An exposed valine near the end of a helix, with arginines on either side of it, marked the site we are looking at today. It belongs to an FMN reductase from Pseudomonadaceae, and just beyond it the chain turns through a short loop into a strand. The binder designed against this surface was a nanobody.

Here is the target: MSQAIKVVVVSGSLRDPSRTHALLQALVERLQVRLAIDLHWVRIAQLGSVLAGSLERDSASSELLPHLRAVENADLIIAGSPVYRASYTGLFKHFFDLVDYQALKGVPVLLAATGGGERHALVIDHQLRPLFAFFQAHTLPYGLYATPEAFTDYRLDDAAQFERIERTLDPVEAFFRSPAVRAA

And here is the starting nanobody: EVQLVESGGGLVQPGGSLRLSCAASGRTDSTTSMGWYRQAPGKGRELVAGILISDSYTGYADSVKGRFTISRDNAKNTLYLQMNSLRPEDTAVYYCAFVTAEPDGYIVRFIRYWGQGTLVTVSS

Modelled complex:
Amino acid sequence: MSQAIKVVVVSGSLRDPSRTHALLQALVERLQVRLAIDLHWVRIAQLGSVLAGSLERDSASSELLPHLRAVENADLIIAGSPVYRASYTGLFKHFFDLVDYQALKGVPVLLAATGGGERHALVIDHQLRPLFAFFQAHTLPYGLYATPEAFTDYRLDDAAQFERIERTLDPVEAFFRSPAVRAA
Amino acid sequence: EVQLVESGGGLVQPGGSLRLSCAASGRTDSTTSMGWYRQAPGKGRELVAGILISDSYTGYADSVKGRFTISRDNAKNTLYLQMNSLRPEDTAVYYCAFVTAEPDGYIVRFIRYWGQGTLVTVSS
């Protein structure tokens, strides 16, 4: 009789298909086995000019507003971006510039990124984590970073990455199976 | 629409074994995962074991790891739970669930279809 948790996945990719989306999809596929979830995708590539043209939260269009509200009401956020210029994409940042900054307090956030080489793996801790620290969100200790060789035809197929996914999901499952811990 | 019938529950002594079955009928082509849940008296329904259709990944609750094994028979559209080394705390009504992914624009709803349940009692 437990309700499904509301999971919002923000994919910062500007392209479809996308390795970033594929990594996030692999996470969601394994999460749905562990917990009862309802899933809301925020795909930055699909918002495109609607997002780019929105300067303030108060004037967000009917096409953008449901995504902002979904993030603001999420039980779990999964946020991933390809590495552009050593950081997340500009539109990924802009989306979060429009999110109510008080809405994410204490919300668990799982961080992910994809990039061309392993030297960019620090984007998790140096770019993504500080963004969600501003929101006072509960970013999980491990983020996921994958390079192109982890994928075949835009599907994750790397055993080491699946092992990292399992380790990342363990504390997520524990958080939601212990409602008293989440409420604190 | 999916219809599920569990079987295989019963009374067993601690340390014993049982095998639960769940037969599925109806439209199962959008199923993304299957699982066994249990509900002890006065408690909520908890996931015991799940299996992902795409790659057969399995997940287990910590309390049953190493004792329970989830499996499926694709040809018979049947889900199984092998329960070994049973303990009194495993006493519950066990439900199977099939999960479908139903896209609706930017939302994917994971719809759970439930069976009626089968009682497992571990006592003495």
């Amino acid at each position: 009789m437990s309700q499904a948790i509301k999971v919002v996945v923000v994919s910062g990719s500007l392209r479809d298909p996308s390795r970033t989306h594929a990594l996030l999809q692999a996470l969601v596929e394994r999460l749905q086995v562990r917990l009862a979830i309802d899933l809301h995708w925020v795909r930055i590539a699909q918002l495109g000019s609607v997002l780019a043209g929105s300067l303030e939260r108060d004037s967000a269009s009917s096409e953008l507003l449901p995504h902002l509200r979904a993030v603001e009401n999420a039980d779990l956020i999964i946020a991933g971006s390809p590495v552009y210029r050593a950081s997340y994409t500009g539109l990924f940042k802009h989306f979060f510039d429009l999110v109510d900054y008080q809405a994410l307090k204490g919300v668990p956030v799982l961080l992910a990124a994809t990039g061309g080489g392993e030297r960019h793996a620090l984007v998790i801790d140096h770019q993504l984590r500080p963004l969600f620290a501003f929101f006072q969100a509960h970013t999980l200790p491990y983020g996921l970073y994958a390079t192109p060789e982890a994928f075949t035809d835009y599907r994750l197929d790397d055993a080491a990455q699946f092992e990292r996914i399992e380790r990342t999901l363990d504390p997520v499952e524990a958080f939601f199976r212990s409602p008293a811990v989440r409420a604190a | 629409e999916v219809q599920l019938v569990e079987s295989g529950g019963g009374l067993v002594q601690p340390g014993g074994s049982l095998r639960l079955s769940c037969a599925a009928s109806g439209r199962t082509d959008s199923t993304t995962s299957m699982g066994w849940y249990r509900q002890a008296p006065g408690k909520g329904r908890e996931l015991v074991a799940g299996i992902l259709i795409s790659d057969s990944y399995t997940g287990y609750a910590d309390s049953v790891k190493g004792r329970f094994t989830i499996s499926r028979d694709n040809a018979k559209n049947t889900l199984y739970l092998q329960m070994n080394s049973l303990r009194p705390e495993d006493t519950a009504v066990y439900y199977c669930a099939f999960v479908t992914a139903e896209p609706d624009g930017y939302i994917v709803r994971f719809i759970r279809y439930w069976g009626q349940g089968t009682l497992v009692t571990v006592s003495s």

Every structure and every change in binding I describe came from a computational model, and none was observed in an experiment. Residues are numbered sequentially along each chain, without an antibody numbering scheme.

At the start, the nanobody's CDR2 lay against the helix. Its L52 rested on target E29 and on that valine, V33, while its D55 formed a salt bridge with target R30. Its Y57 covered target R30, V33 and E166 and hydrogen-bonded to R34 and E166. Nearby, T32 of CDR1 hydrogen-bonded to target Q32, and framework L47 leaned on target R34.

CDR3 followed the strand, its Y106 and V108 pairing backbone to backbone with target W41 and L39. Binder F110 sat against target Q32, I37 and L39, and binder R112 reached the target's loop at L35 and A36. A script chose the mutations, and each mutant was compared with the best design so far, which I'll call the working design.

We begin with S33D in CDR1, which was predicted to weaken binding sharply. The serine had only grazed target Q32 and V33, and with aspartate the model could not place the nanobody reliably. A plausible reason is the cost of taking a charged group out of water beside a valine. The serine stayed.

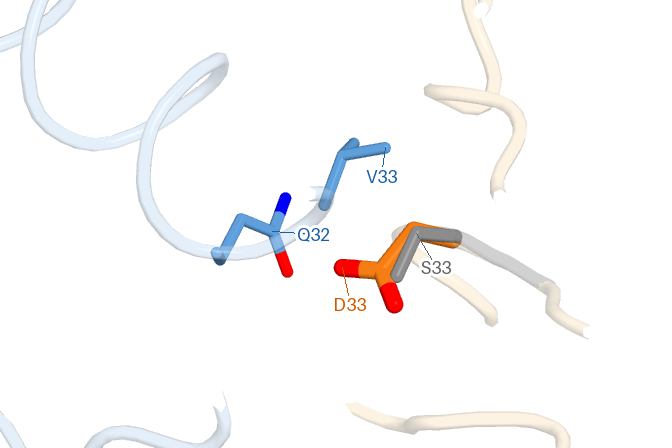
S33D is laid onto the earlier pose beside target Q32 and V33, with the old side chain gray, the new one orange and target residues blue, as in all the close-ups. Only one of the repeated predictions is pictured each time, with dashes for its possible hydrogen bonds; the discussion ignores those that don't recur across predictions.

D55Y, in CDR2, brought a large predicted weakening. The aspartate had paired with the positive charge of target R30, whereas the tyrosine mutant had no dependable pose. Tyrosine is neutral and much bulkier, so lost attraction, crowding or both could have been responsible. The mutation was dropped.

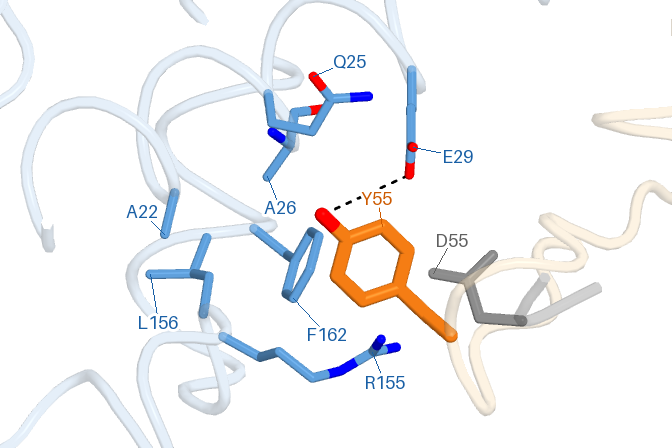
D55Y is shown with target residues including Q25, E29, R155 and F162.

A101S, in CDR3, was predicted to strengthen binding. Neither alanine nor serine kept any consistent contact with the target. Elsewhere, binder L47 gained packing against target L35, but binder Y57 lost its hydrogen bond to target R34, and binder Y106 and I107 eased away from target P66 and H40, respectively. Those contacts don't explain the gain, though the hydroxyl may have influenced the loop's shape. A101S entered the working design.

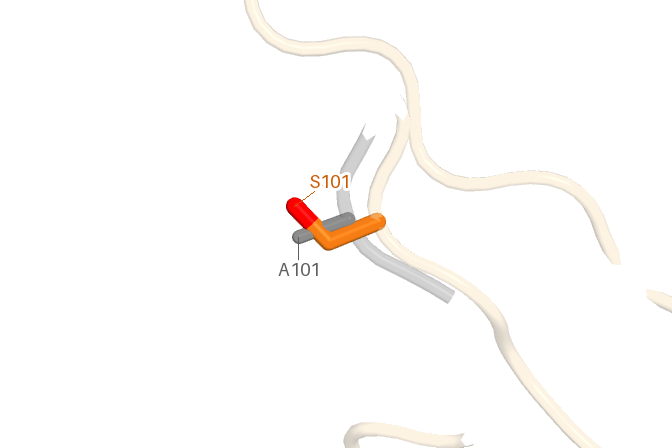
A101S is shown with no target residue near enough to draw.

With I51Y in CDR2, predicted binding stayed about the same. Both side chains merely brushed target V33. The nanobody shifted, gaining hydrogen bonds from its S33 and R112 to target Q32 and from its S54 to target E29. Meanwhile, its L47 let go of target L35 and R177, and its L52 left Q32. The gains and losses apparently cancelled, and isoleucine was retained.

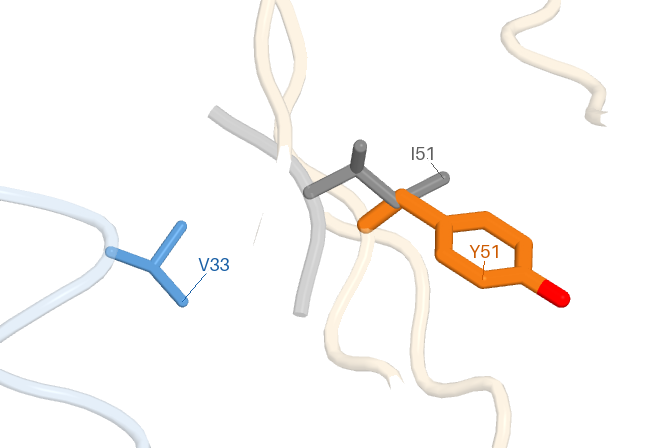
I51Y appears next to target V33.

Along the same loop, Y57H was expected to weaken binding greatly. Tyrosine had spanned target R30, V33 and E166, with a hydrogen bond to the glutamate. Histidine packed against R30 and hydrogen-bonded to it, but reached neither of the others. I would infer that the longer side chain mattered because it tied separate parts of the site together. The tyrosine remained.

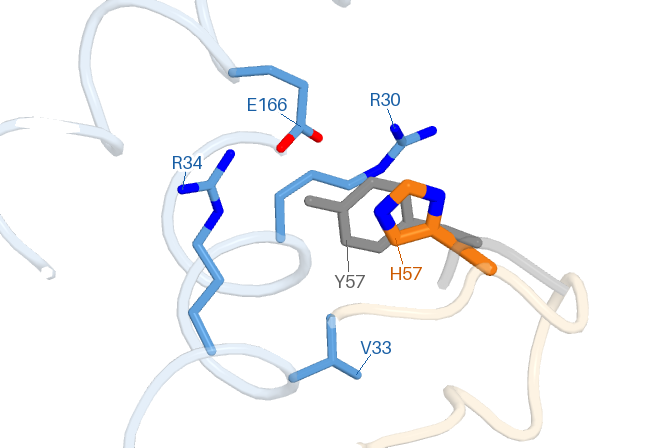
Y57H is drawn among target R30, V33, R34 and E166.

The model predicted that R112K, in CDR3, would weaken binding. Arginine had lain against target A36, while lysine found no lasting partner. Binder Y57 regained its bond to target R34, but binder L47 lost target L35 and R177, and binder L52 lost Q32. Positive charge alone seemed insufficient, perhaps because arginine's broad, flat tip suits this loop better. Lysine was rejected.

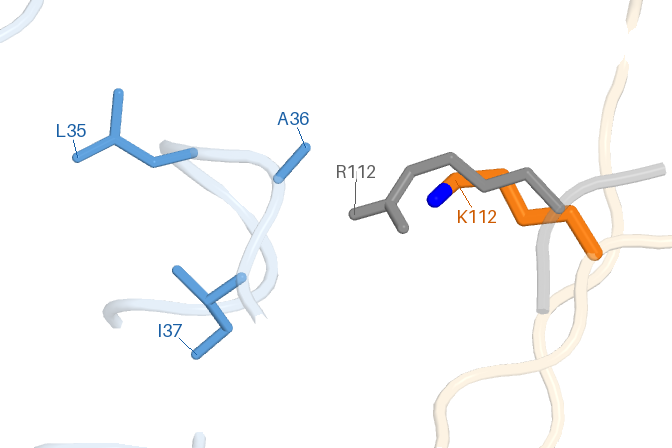
R112K is seen beside target L35, A36 and I37.

Back in CDR2, L52M weakened predicted binding. Leucine had touched target E29, Q32 and V33, whereas methionine lay on E29 and R30 in a shifted pose. Framework Y37 and L47 now met target V33, but L47 gave up target R34, L35 and R177. Both side chains are hydrophobic, so leucine's compact, branched shape probably made the difference. The working design was unchanged.

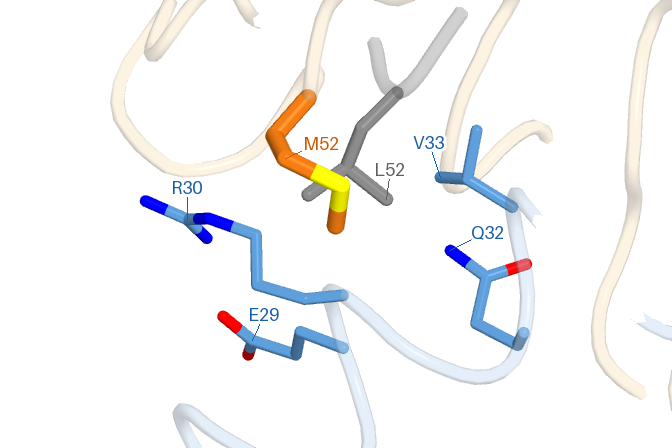
L52M is shown with target E29, R30, Q32 and V33.

I107T, in CDR3, was computed to weaken binding. Isoleucine had only skimmed target L39 and H40. Threonine settled against target W41, and neighbouring binder Y106 picked up target Q46. On the helix, however, binder T32 lost its bond to Q32, and binder L52 came off Q32 and V33. Contact near the strand may have come at the helix's expense, and the mutant was set aside.

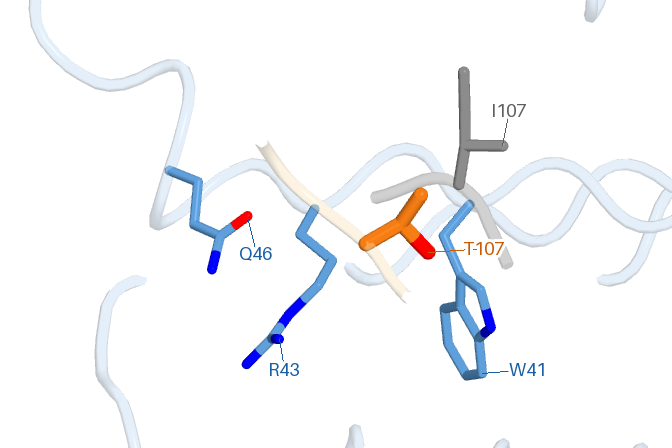
I107T appears with target W41, R43 and Q46, the old binder laid onto the new pose.

For L52H, the prediction was a severe weakening. Where leucine had fitted against target E29, Q32 and V33, histidine left the model without a trustworthy arrangement of the complex. There were thus no new contacts to interpret, but a rigid, polar ring is plausibly a poor substitute beside a valine. Leucine was kept.

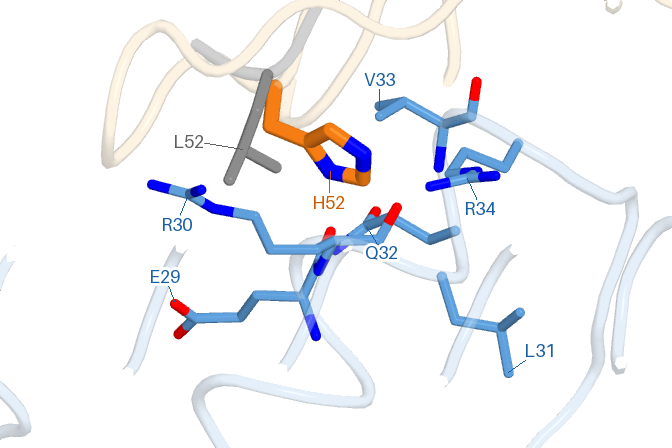
L52H is laid onto the earlier pose, alongside target residues E29 through R34.

G50L, at the start of CDR2, was predicted to weaken binding by a wide margin. Glycine had scarcely met target V33. Leucine did pack against it, but the nanobody moved, breaking the contacts of its T32 with target Q32 and its L47 with target R34 and L35. Binder S54 found new hydrogen bonds, while binder D55 ended up near the like charge of target E29. Glycine, which stayed, probably left room for the helix to sit close.

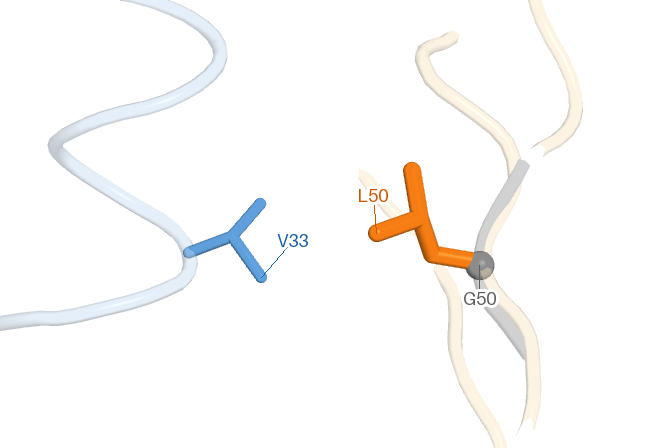
G50L is shown with target V33, the old binder laid onto the new pose.

In CDR3, R112F weakened binding in the model. Arginine's contact with target A36 vanished, and the ring made no stable replacement. Binder T32 and L52 lost their hold on target Q32, binder L47 lost its bond to R177, and binder D62 approached the similarly charged target E173. So neither a flat ring nor lysine's charge stood in for arginine, and it remained.

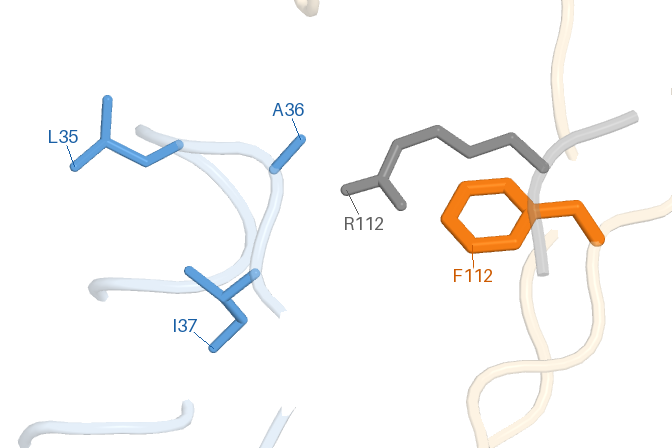
R112F is drawn near target L35, A36 and I37.

L52N was predicted to weaken binding substantially. Asparagine kept contact with target E29, but traded leucine's Q32 and V33 for packing and a hydrogen bond with R30. The pose shifted and, despite some new contacts, binder T32 lost target Q32 and binder L47 lost R34 and L35. Both polar replacements had fared worse than methionine, suggesting that hydrophobicity mattered here as well as shape. This mutant was discarded.

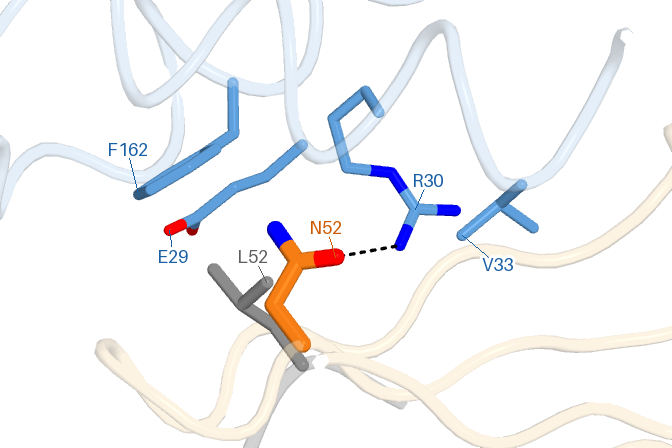
L52N appears with target E29, R30, V33 and F162, the old binder laid onto the new pose.

S33H, in CDR1, left predicted binding essentially unchanged. Histidine packed against target Q32 and V33, which serine had hardly reached, and binder Y57 bonded to target R34. In exchange, binder T32 and L52 lost target Q32, and binder F110 lost a backbone hydrogen bond to target D38. Since a larger residue fitted, aspartate's earlier trouble more likely came from charge than size. The working design kept serine.

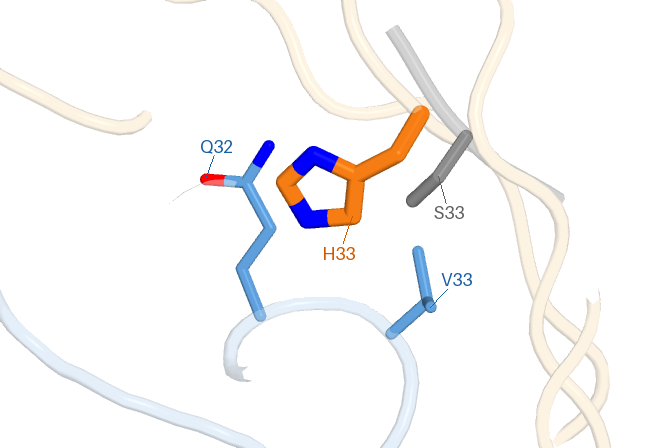
S33H is seen against target Q32 and V33.

V108T, in CDR3, strengthened predicted binding. Threonine has nearly valine's shape, and it preserved both the backbone pairing and the packing with target L39. Binder Y57 also recovered its hydrogen bond to target R34, although that bond had appeared in mutants that did not improve, so it is an incomplete explanation. Perhaps a branched, strand-friendly residue with a hydroxyl suited a partly exposed position. V108T joined A101S in the working design.

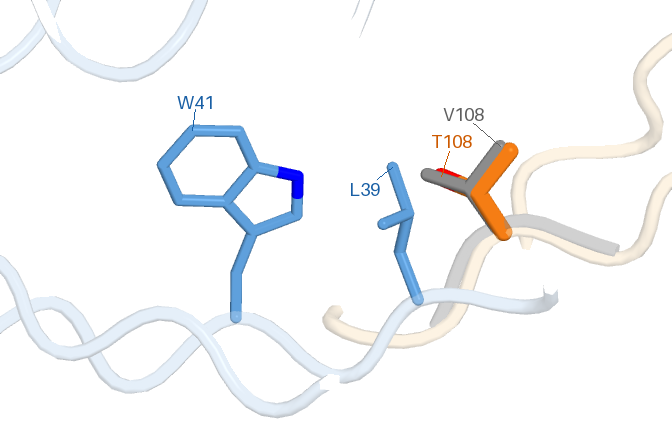
V108T is shown with target L39 and W41.

On this new background, I107T was predicted to weaken binding. Threonine packed against target H40, where isoleucine had only lightly touched L39 and H40, and binder Y57 lost its bond to target R34. In both backgrounds, then, closer local contact came with losses elsewhere. Isoleucine may have helped to position CDR3, and it was retained.

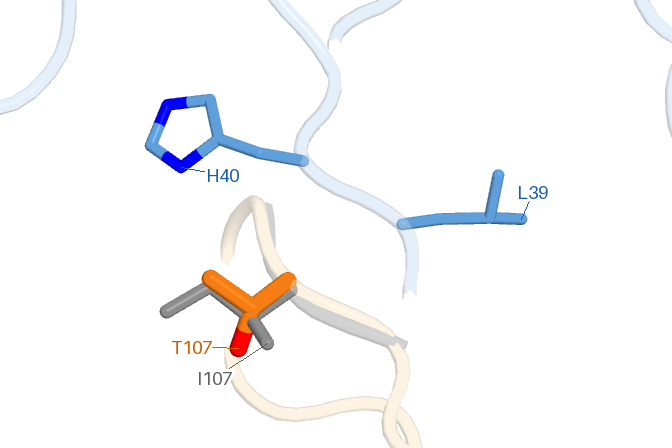
I107T is drawn beside target L39 and H40.

E102R, also in CDR3, was expected to weaken binding. Neither glutamate nor arginine held a persistent contact with the target, so the contacts offer no explanation. Reversing the charge might have disturbed the loop or its longer-range electrostatics, but that is conjecture. The glutamate stayed.

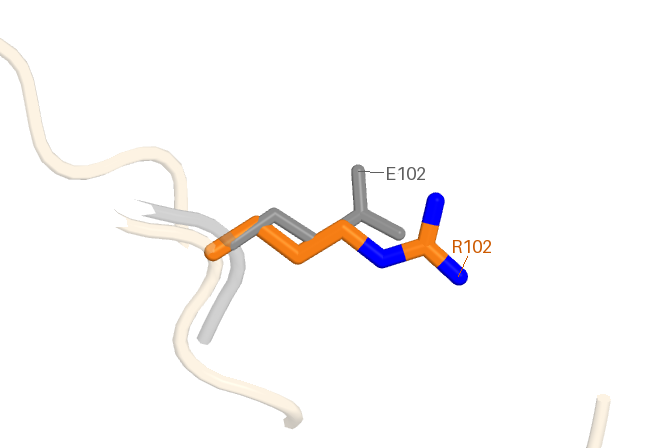
E102R is shown without target residues, none being close enough to draw.

The best design overall therefore carried A101S+V108T. Together, these mutations were predicted to strengthen binding greatly over the starting nanobody, and the interface was modelled with confidence.

Here is its sequence: EVQLVESGGGLVQPGGSLRLSCAASGRTDSTTSMGWYRQAPGKGRELVAGILISDSYTGYADSVKGRFTISRDNAKNTLYLQMNSLRPEDTAVYYCAFVTSEPDGYITRFIRYWGQGTLVTVSS

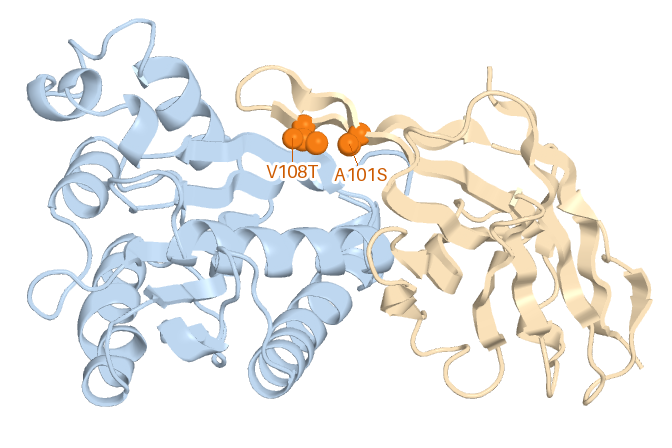
The whole final complex shows the target in pale blue, the binder in pale orange and the side chains of A101S+V108T as orange spheres.

So what did this target want from a binder? On the helix, the predictions favored a branched, hydrophobic leucine at binder position 52 against V33, an aspartate at 55 facing R30, and a tyrosine at 57 reaching across to E166. They favored leaving space with glycine at 50, in a pose where binder T32 met target Q32 and binder L47 met R34 and L35.

Along the strand, they favored backbone pairing through binder Y106 and position 108, with threonine preferred to valine there and F110 packed alongside. Isoleucine was preferred at 107, arginine at 112 beside the target's loop, and serine at 101 and glutamate at 102 away from direct contact. The things to avoid were bulk at 50, polar residues at 52, a shorter ring at 57, a large neutral residue at 55 and negative charge at 33. Above all, a new local contact was seldom worth having in these predictions if it unsettled the nanobody's seat on the helix.